User: The target is a TnsA endonuclease N-terminal domain-containing protein from Pseudoalteromonas.

Target sequence: MQQRTLRRIRRDRPVDYFYSLKNNCHVWVESTLELDFLYWLEFDERVSAYTTQPESADTPAGRYTPDVLVELQNGSSIYFDPHPYKYVHSKTFINKFTEKARYIERLTGRPVRIVTEKDLNPITIGNFKTLYPYLRTEPSEVHKLLPLGNSFPTTFGDLRKQAESIGIRPFVPFALLAHSHIGFDNTVKLSDSTQLRN

Starting minibinder: MKTLKELKELLKEIKKNPKKITKIFKRAYKEGKISKENFDFFVYMFQAYLFTLGNELAKEKAIFELAEEFEKHKKEILKVIKENQ

Co-folded model of the target and the binder:
Amino acid sequence: MQQRTLRRIRRDRPVDYFYSLKNNCHVWVESTLELDFLYWLEFDERVSAYTTQPESADTPAGRYTPDVLVELQNGSSIYFDPHPYKYVHSKTFINKFTEKARYIERLTGRPVRIVTEKDLNPITIGNFKTLYPYLRTEPSEVHKLLPLGNSFPTTFGDLRKQAESIGIRPFVPFALLAHSHIGFDNTVKLSDSTQLRN
Amino acid sequence: MKTLKELKELLKEIKKNPKKITKIFKRAYKEGKISKENFDFFVYMFQAYLFTLGNELAKEKAIFELAEEFEKHKKEILKVIKENQ
């Protein structure tokens, strides 16, 4: 007992916390890739909830724990396993992953999918990180900006100026983008020159 | 405002030694010295602030909005910091 406790304590790798808005709680993350994937999940309208570190399964190819269980709005679920792109090309990895994923899908009815950094545009993730604080706030003033009609601003900077001119709180333009009430090209870094899509 | 000043001072401490501050709060949570609600807000505040710093456009606005929420959680968070420094 003492030796097991000491080994758990000696696992000194910092465990980063991520506050999940969809789950309304903190969750554990073990890598930057996993962190970036969770930001993607928080902004993906198809995702209702997710669990990091779900239960392990014993497969014929060995014990396997997919890193993230994602629950979709349509009621289905998918396991996702973030892996650096450089490690997913070996025959050994592919063969073992395919065998484990097939077994997990038979057992649970849930497919298992790989996510690499190539699936997560770094500019898009950066924009999500910038907008994340504004997902938490309920923008009670949102509807005051949405029906702007023929005076709809073409840039984010103009939207911010218009909101200011009518006394709307400064967070509301950011919240409109975060909640997808107004669209923009999230593959380009958010700035005052960002073009808006209605 | 006093809460905004307190938040800025806390964020400076976090930036100075984020590993130490994270360790303090993880321990406080494990030992029951901070509620789940206040620990969850600490985690949110930590990640929201650090990542928002990468966008000058959002930086001051995010700090202002974060300060409003921080008011609800600050007593226990600041107590944890004080008792471990």

Advisor: Every structure and binding outcome discussed here is computed rather than measured.

User: What does the binder mutation D40L do?

Advisor: D40, in helix 3, rests against target Y19 and hydrogen-bonds to the backbone and side chain of target H26. The mutant is predicted to bind much more weakly, with no reliable placement on the target. Leucine's side chain cannot form those hydrogen bonds, which probably explains the loss. The starting design remains the template, the best design so far.

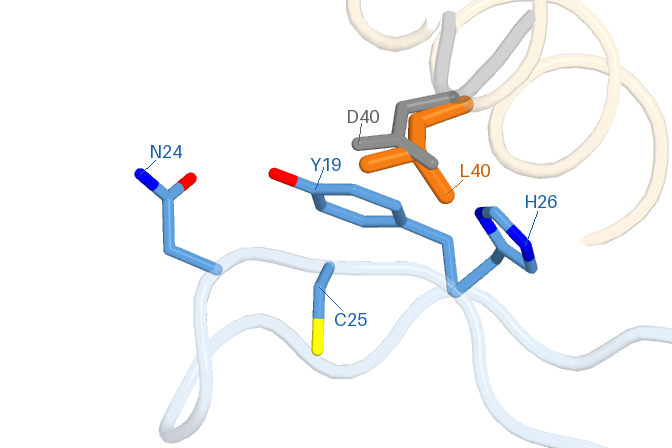
D40L overlaid on the template's pose near target Y19 and H26, with the old side chain gray, the new one orange and target residues blue. The close-ups each come from a single predicted structure, whose polar contacts are dashed; the text goes by what most predictions agree on, which may be fewer bonds.

User: And F39M, next door?

Advisor: F39 lies against target Y17 and H26. Predicted binding is much weaker with methionine, and the pose is uncertain. A flexible chain may be a poor substitute for a flat ring beside these aromatic residues, so F39 stays.

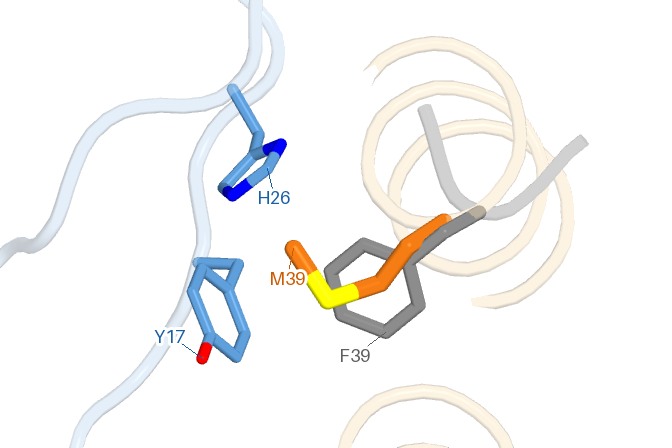
F39M superimposed on the template's pose, beside target Y17 and H26.

User: How does K19Y fare?

Advisor: Binder K19, in helix 2, only grazes target P14. The mutant is predicted to bind about as tightly as the template. The tyrosine reaches target R11, R13 and P14 and hydrogen-bonds to the R11 backbone, but these extra contacts bring no evident benefit, and it is not kept.

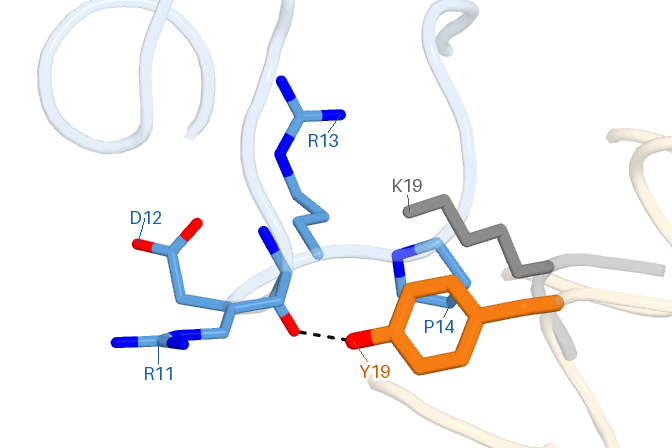
K19Y beside target R11, R13 and P14.

User: What about K26L, Q47M, A48L and E65F together?

Advisor: K26 touches target Y17, and A48 target P133. Q47 contacts target F18 and Y132 and hydrogen-bonds to the target's Y39 and Y19 backbone. E65 pairs with target R169 and touches F171. This mutant is predicted to bind far more weakly and is dropped. No dependable pose emerges; lost polar bonds or crowding at position 48 could be responsible, but the mutations cannot be separated.

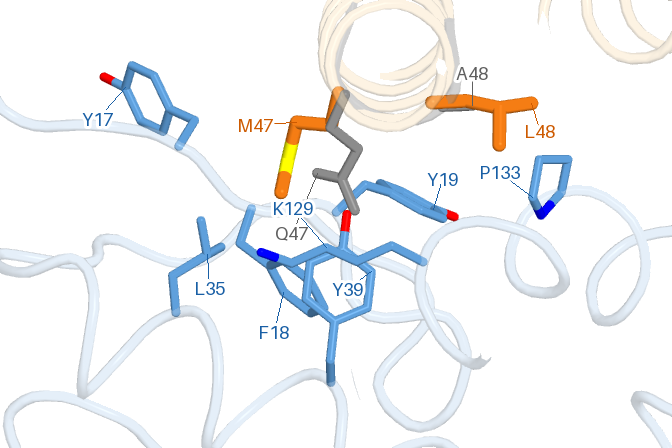
Q47M and A48L overlaid on the template's pose near target F18, Y19, Y39 and P133.

User: What happens with K26F and L57E?

Advisor: K26 meets target Y17, while L57, in helix 4, nestles among target F156, R160, F174, S191 and D192. The pair is predicted to bind more weakly, without a trustworthy pose, so the template stands. Putting a charge beside the target's phenylalanines may be costly, though L57E is not isolated here.

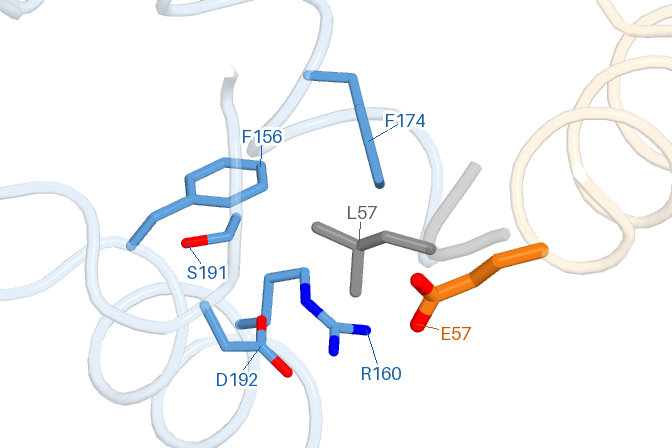
L57E laid onto the template's pose among target F156, R160, F174 and D192.

User: And F39I, V43F, F51Q and A62I?

Advisor: F39 and V43 cover the target strands around Y17 and H26, F51 touches target L35, Y39 and K129, and the A62 backbone hydrogen-bonds to target Y134. Binding is predicted to be much weaker, and none is kept. With the pose unresolved, the cause is unclear, although losing the F39 ring or enlarging two small residues might spoil the fit.

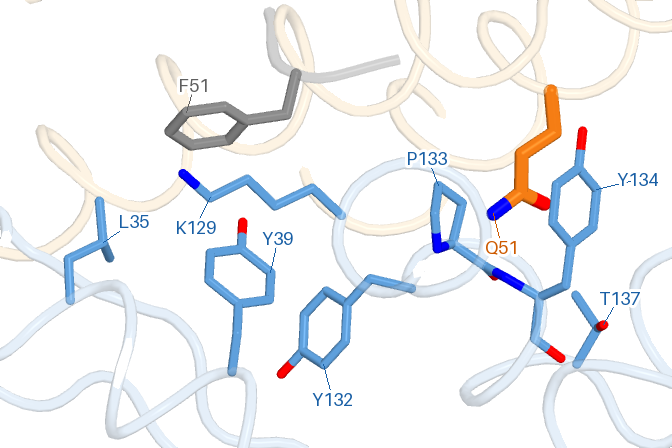
F51Q overlaid on the template's pose near target L35, Y39 and K129.

User: What does F46K do?

Advisor: F46, in helix 3, has no consistent contact with the target. The mutant is predicted to bind more tightly and becomes the template. K46 forms a salt bridge with target D16, and binder T22 gains a hydrogen bond to the same aspartate. The gain likely comes from giving that acidic side chain complementary partners.

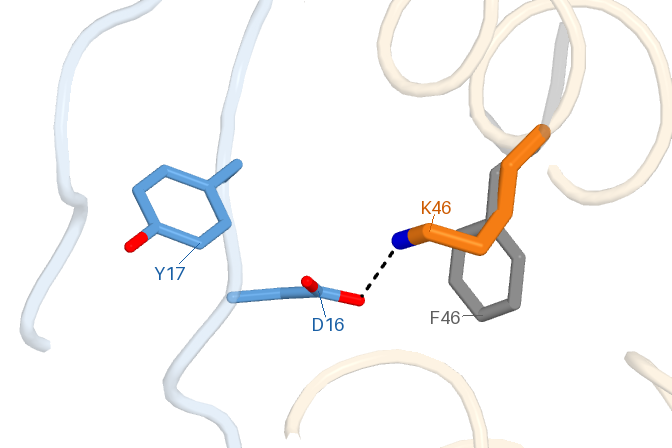
F46K beside target D16 and Y17.

User: How about Q47F, F51K, A58S and E69I?

Advisor: Q47 hydrogen-bonds to target Y19 and Y39, F51 touches target Y39 and K129, A58 meets target Y134 and F174, and E69 pairs with target R136. The prediction is much weaker binding, so the template is unchanged. There is no reliable pose to read, but lost polar bonds and a lysine near target K129 are plausible costs.

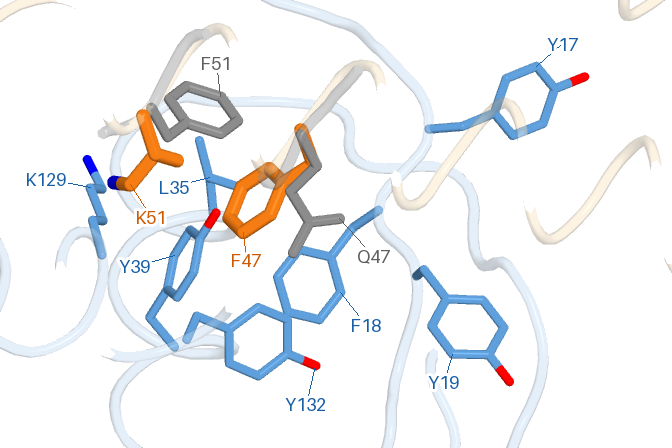
Q47F and F51K superimposed on the template's pose near target Y19, Y39 and K129.

User: What about F25Q with Q47N?

Advisor: F25, in helix 2, makes no lasting target contact, while Q47 sits among target F18, Y19, Y39 and Y132. This mutant is predicted to bind much more weakly and is set aside. It cannot be placed with confidence, so contacts offer no explanation, and neither mutation can be blamed alone.

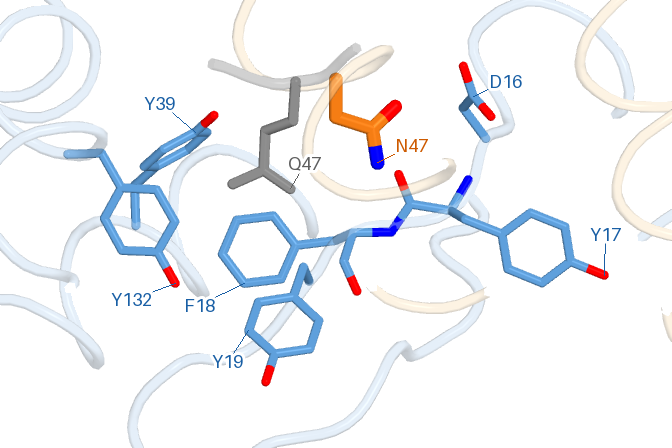
Q47N laid onto the template's pose near target F18, Y19, Y39 and Y132.

User: And K61E with E65M?

Advisor: Both sit in helix 4, where K61 touches target P170 and E65 touches target F171. Together they give a mutant predicted to bind much more tightly, the new template. Both positions keep those contacts and add target Y134; M65 also reaches target T137, and binder A62 meets target P133. Methionine probably suits this largely nonpolar patch, and removing lysine may ease repulsion from nearby target arginines, but their shares are unknown.

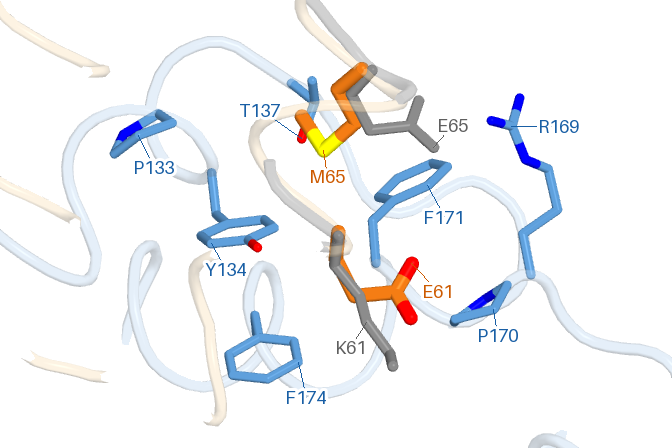
K61E and E65M among target Y134, T137, P170 and F171.

User: What does Q47N do alone on this template?

Advisor: Q47 still contacts target F18 and Y132 and hydrogen-bonds to the target's Y39 and Y19 backbone. With asparagine, the binder is predicted to bind more tightly, and the mutation is carried forward. N47 gives up target Y39 but bonds to the backbone of both Y17 and Y19, while binder Y44 gains target L21 and Y132. The shorter amide may fit the strand better here. Its earlier result alongside F25Q suggests that the benefit depends on the surrounding sequence.

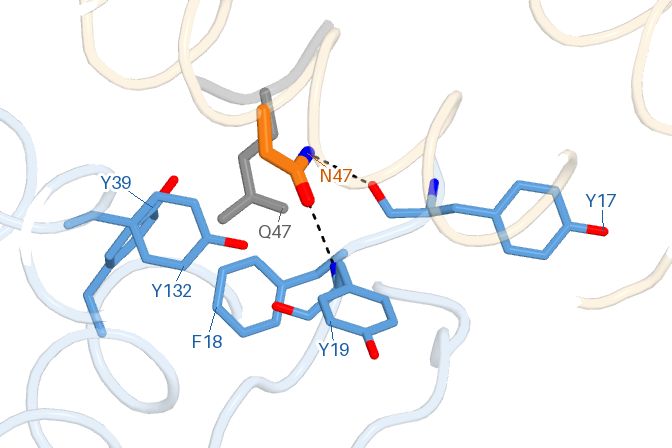
Q47N beside target Y17, F18, Y19, Y39 and Y132.

User: How do F25Q, D40N, F51G and E61Q fare?

Advisor: F25 has no stable partner, D40 engages target Y19 and H26, F51 now touches only target L35, and E61 lies against target Y134, P170 and F171. Tighter binding is predicted, and all four enter the template. Q25 reaches target Y17, N40 and Q61 preserve their predecessors' contacts, and G51 merely brushes target K129 and T130. No single mutation earns the credit, but N40 retains a hydrogen bond to target H26, suggesting that this position needs polarity more than charge.

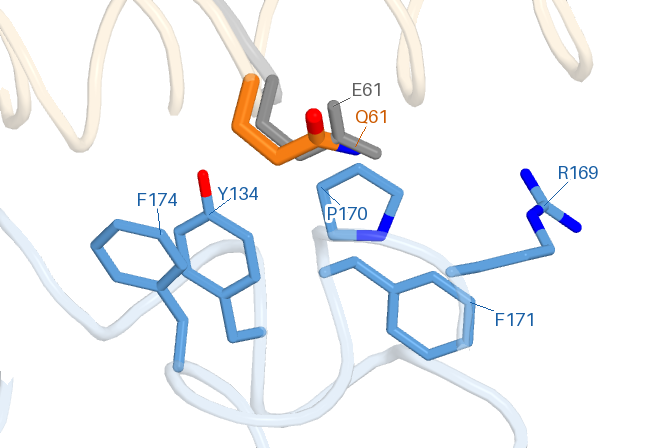
E61Q near target Y134, P170 and F171.

User: What about N55Q?

Advisor: N55, in the loop before helix 4, touches target T130 and hydrogen-bonds to the target's L190 backbone. Predicted binding is essentially unchanged. Glutamine makes the same contacts, so the loop seems to accommodate either amide. N55 stays.

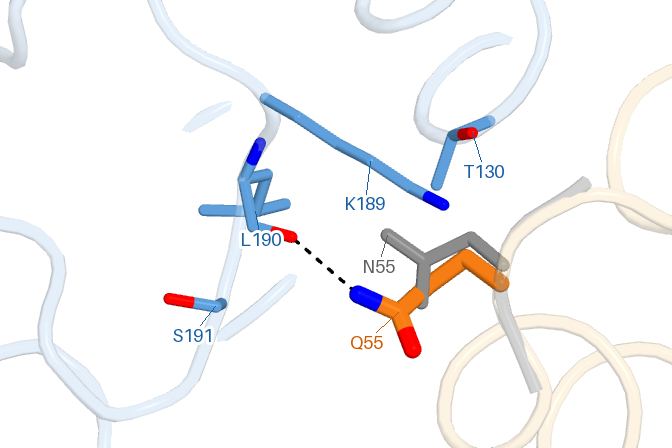
N55Q beside target T130 and L190.

User: And T22P, K26F, A48S and A62V?

Advisor: T22 hydrogen-bonds to target D16 and touches W28, K26 meets target Y17, and A48 and A62 lie along target Y132 to Y134. The mutant is predicted to bind about as tightly as the template, which is retained. P22 shifts to target Y17, F26 adds target L6, and S48 and V62 touch target P133. New packing may offset the lost hydrogen bonds. Since K26F is tolerated here, L57E looks the likelier cause of their earlier joint loss.

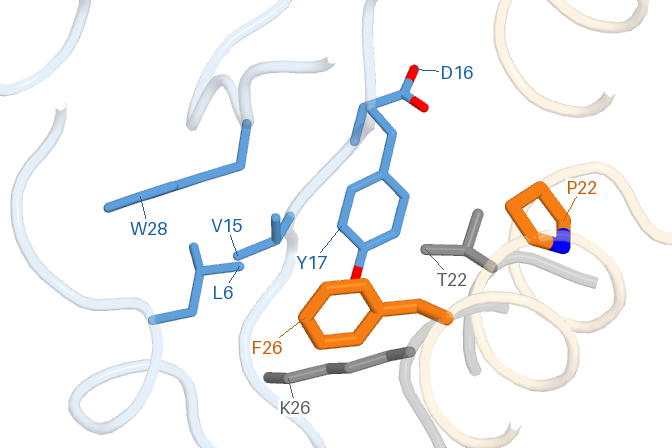
T22P and K26F near target L6, D16, Y17 and W28.

User: What happens with T22N, K26Y, Y44F and A62V?

Advisor: T22, K26 and A62 have the contacts just described. Y44 spans target Y19, L21, Y132, P133 and R136, hydrogen-bonding to the P133 backbone. Predicted binding holds level, and the template stays. N22 bonds to the target's V15 backbone, Y26 and V62 keep the old partners, and F44 retains the packing without the hydrogen bond. The ring may therefore matter more than its hydroxyl.

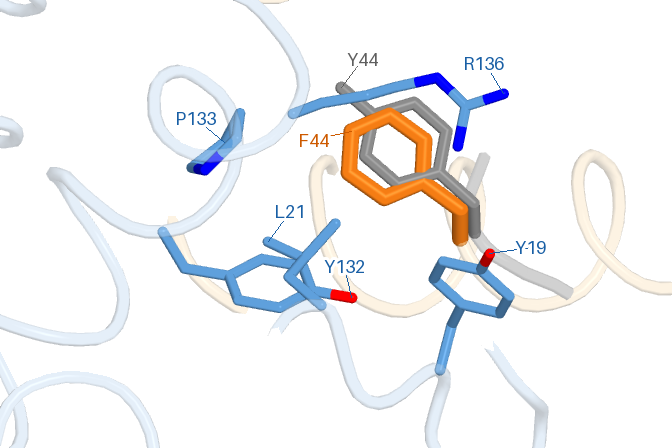
Y44F among target Y19, L21, Y132, P133 and R136.

User: What does Y44W do?

Advisor: Y44 bridges the target's Y19 and P133 regions. Tryptophan makes no appreciable difference to predicted binding and is not adopted. It loses target L21 and the hydrogen bond but keeps the other contacts, consistent with a site that accepts various aromatic rings.

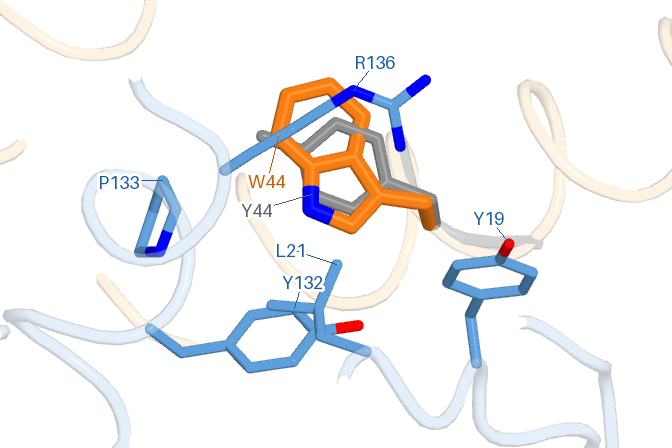
Y44W with target Y19, L21, Y132, P133 and R136.

User: How about E13L, T52V, Q61A and M65L?

Advisor: E13, in helix 1, has no regular target contact. T52 touches target T130 and P133, while Q61 and M65 together cover target Y134, T137, P170 and F171. This mutant is predicted to bind about equally tightly, leaving the template in place. L13 gains no partner, V52 keeps the threonine's contacts, A61 meets target F171 and F174, and L65 meets target P133, Y134 and F171. The patch appears to accept different nonpolar shapes.

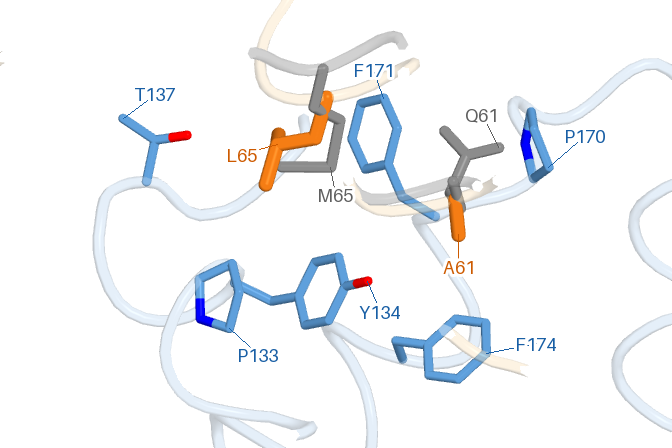
M65L and Q61A near target P133, Y134, F171 and F174.

User: Which design comes out best overall?

Advisor: It is the template carrying F25Q, D40N, F46K, Q47N, F51G, K61Q and E65M, which has a confidently modelled interface and is predicted to bind much more tightly than the start.

Its sequence: MKTLKELKELLKEIKKNPKKITKIQKRAYKEGKISKENFNFFVYMKNAYLGTLGNELAKEQAIFMLAEEFEKHKKEILKVIKENQ

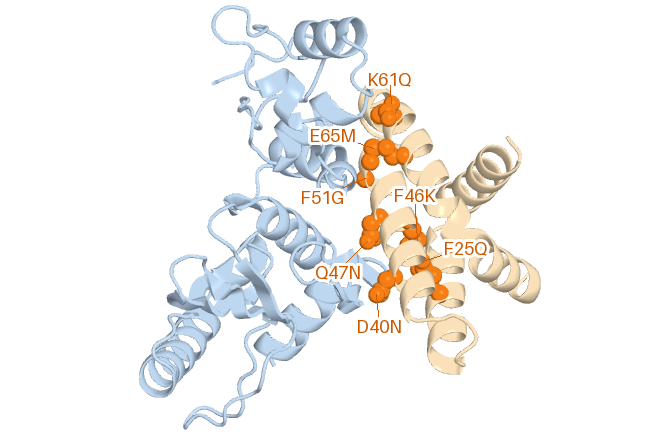
The whole final complex, with the target pale blue, the binder pale orange and side chains that differ from the start as orange spheres.

User: What does this target want from a binder?

Advisor: The predictions favor helix 3 lying against the target's strands, with lysine at 46 for target D16, a hydrogen-bonding aspartate or asparagine at 40 for target H26, and an amide at 47 for the strand backbone. Asparagine is preferred at 47 in the sequence with the altered helix 4. Binder F39, V43 and an aromatic ring at 44 supply the surrounding packing, while position 51 can do without a large side chain.

On helix 4, they favor L57 near target F174, and methionine or leucine at 65 against target Y134 and F171, alongside glutamate, glutamine or alanine at 61. Binder E68 and E69 pair with target R169 and R136. Several of these preferences come from combined mutations, so they are less certain individually.

The predictions argue against leucine at 40 and methionine at 39 and, more tentatively, against a hydrophobic residue at 47 or a negative charge at 57.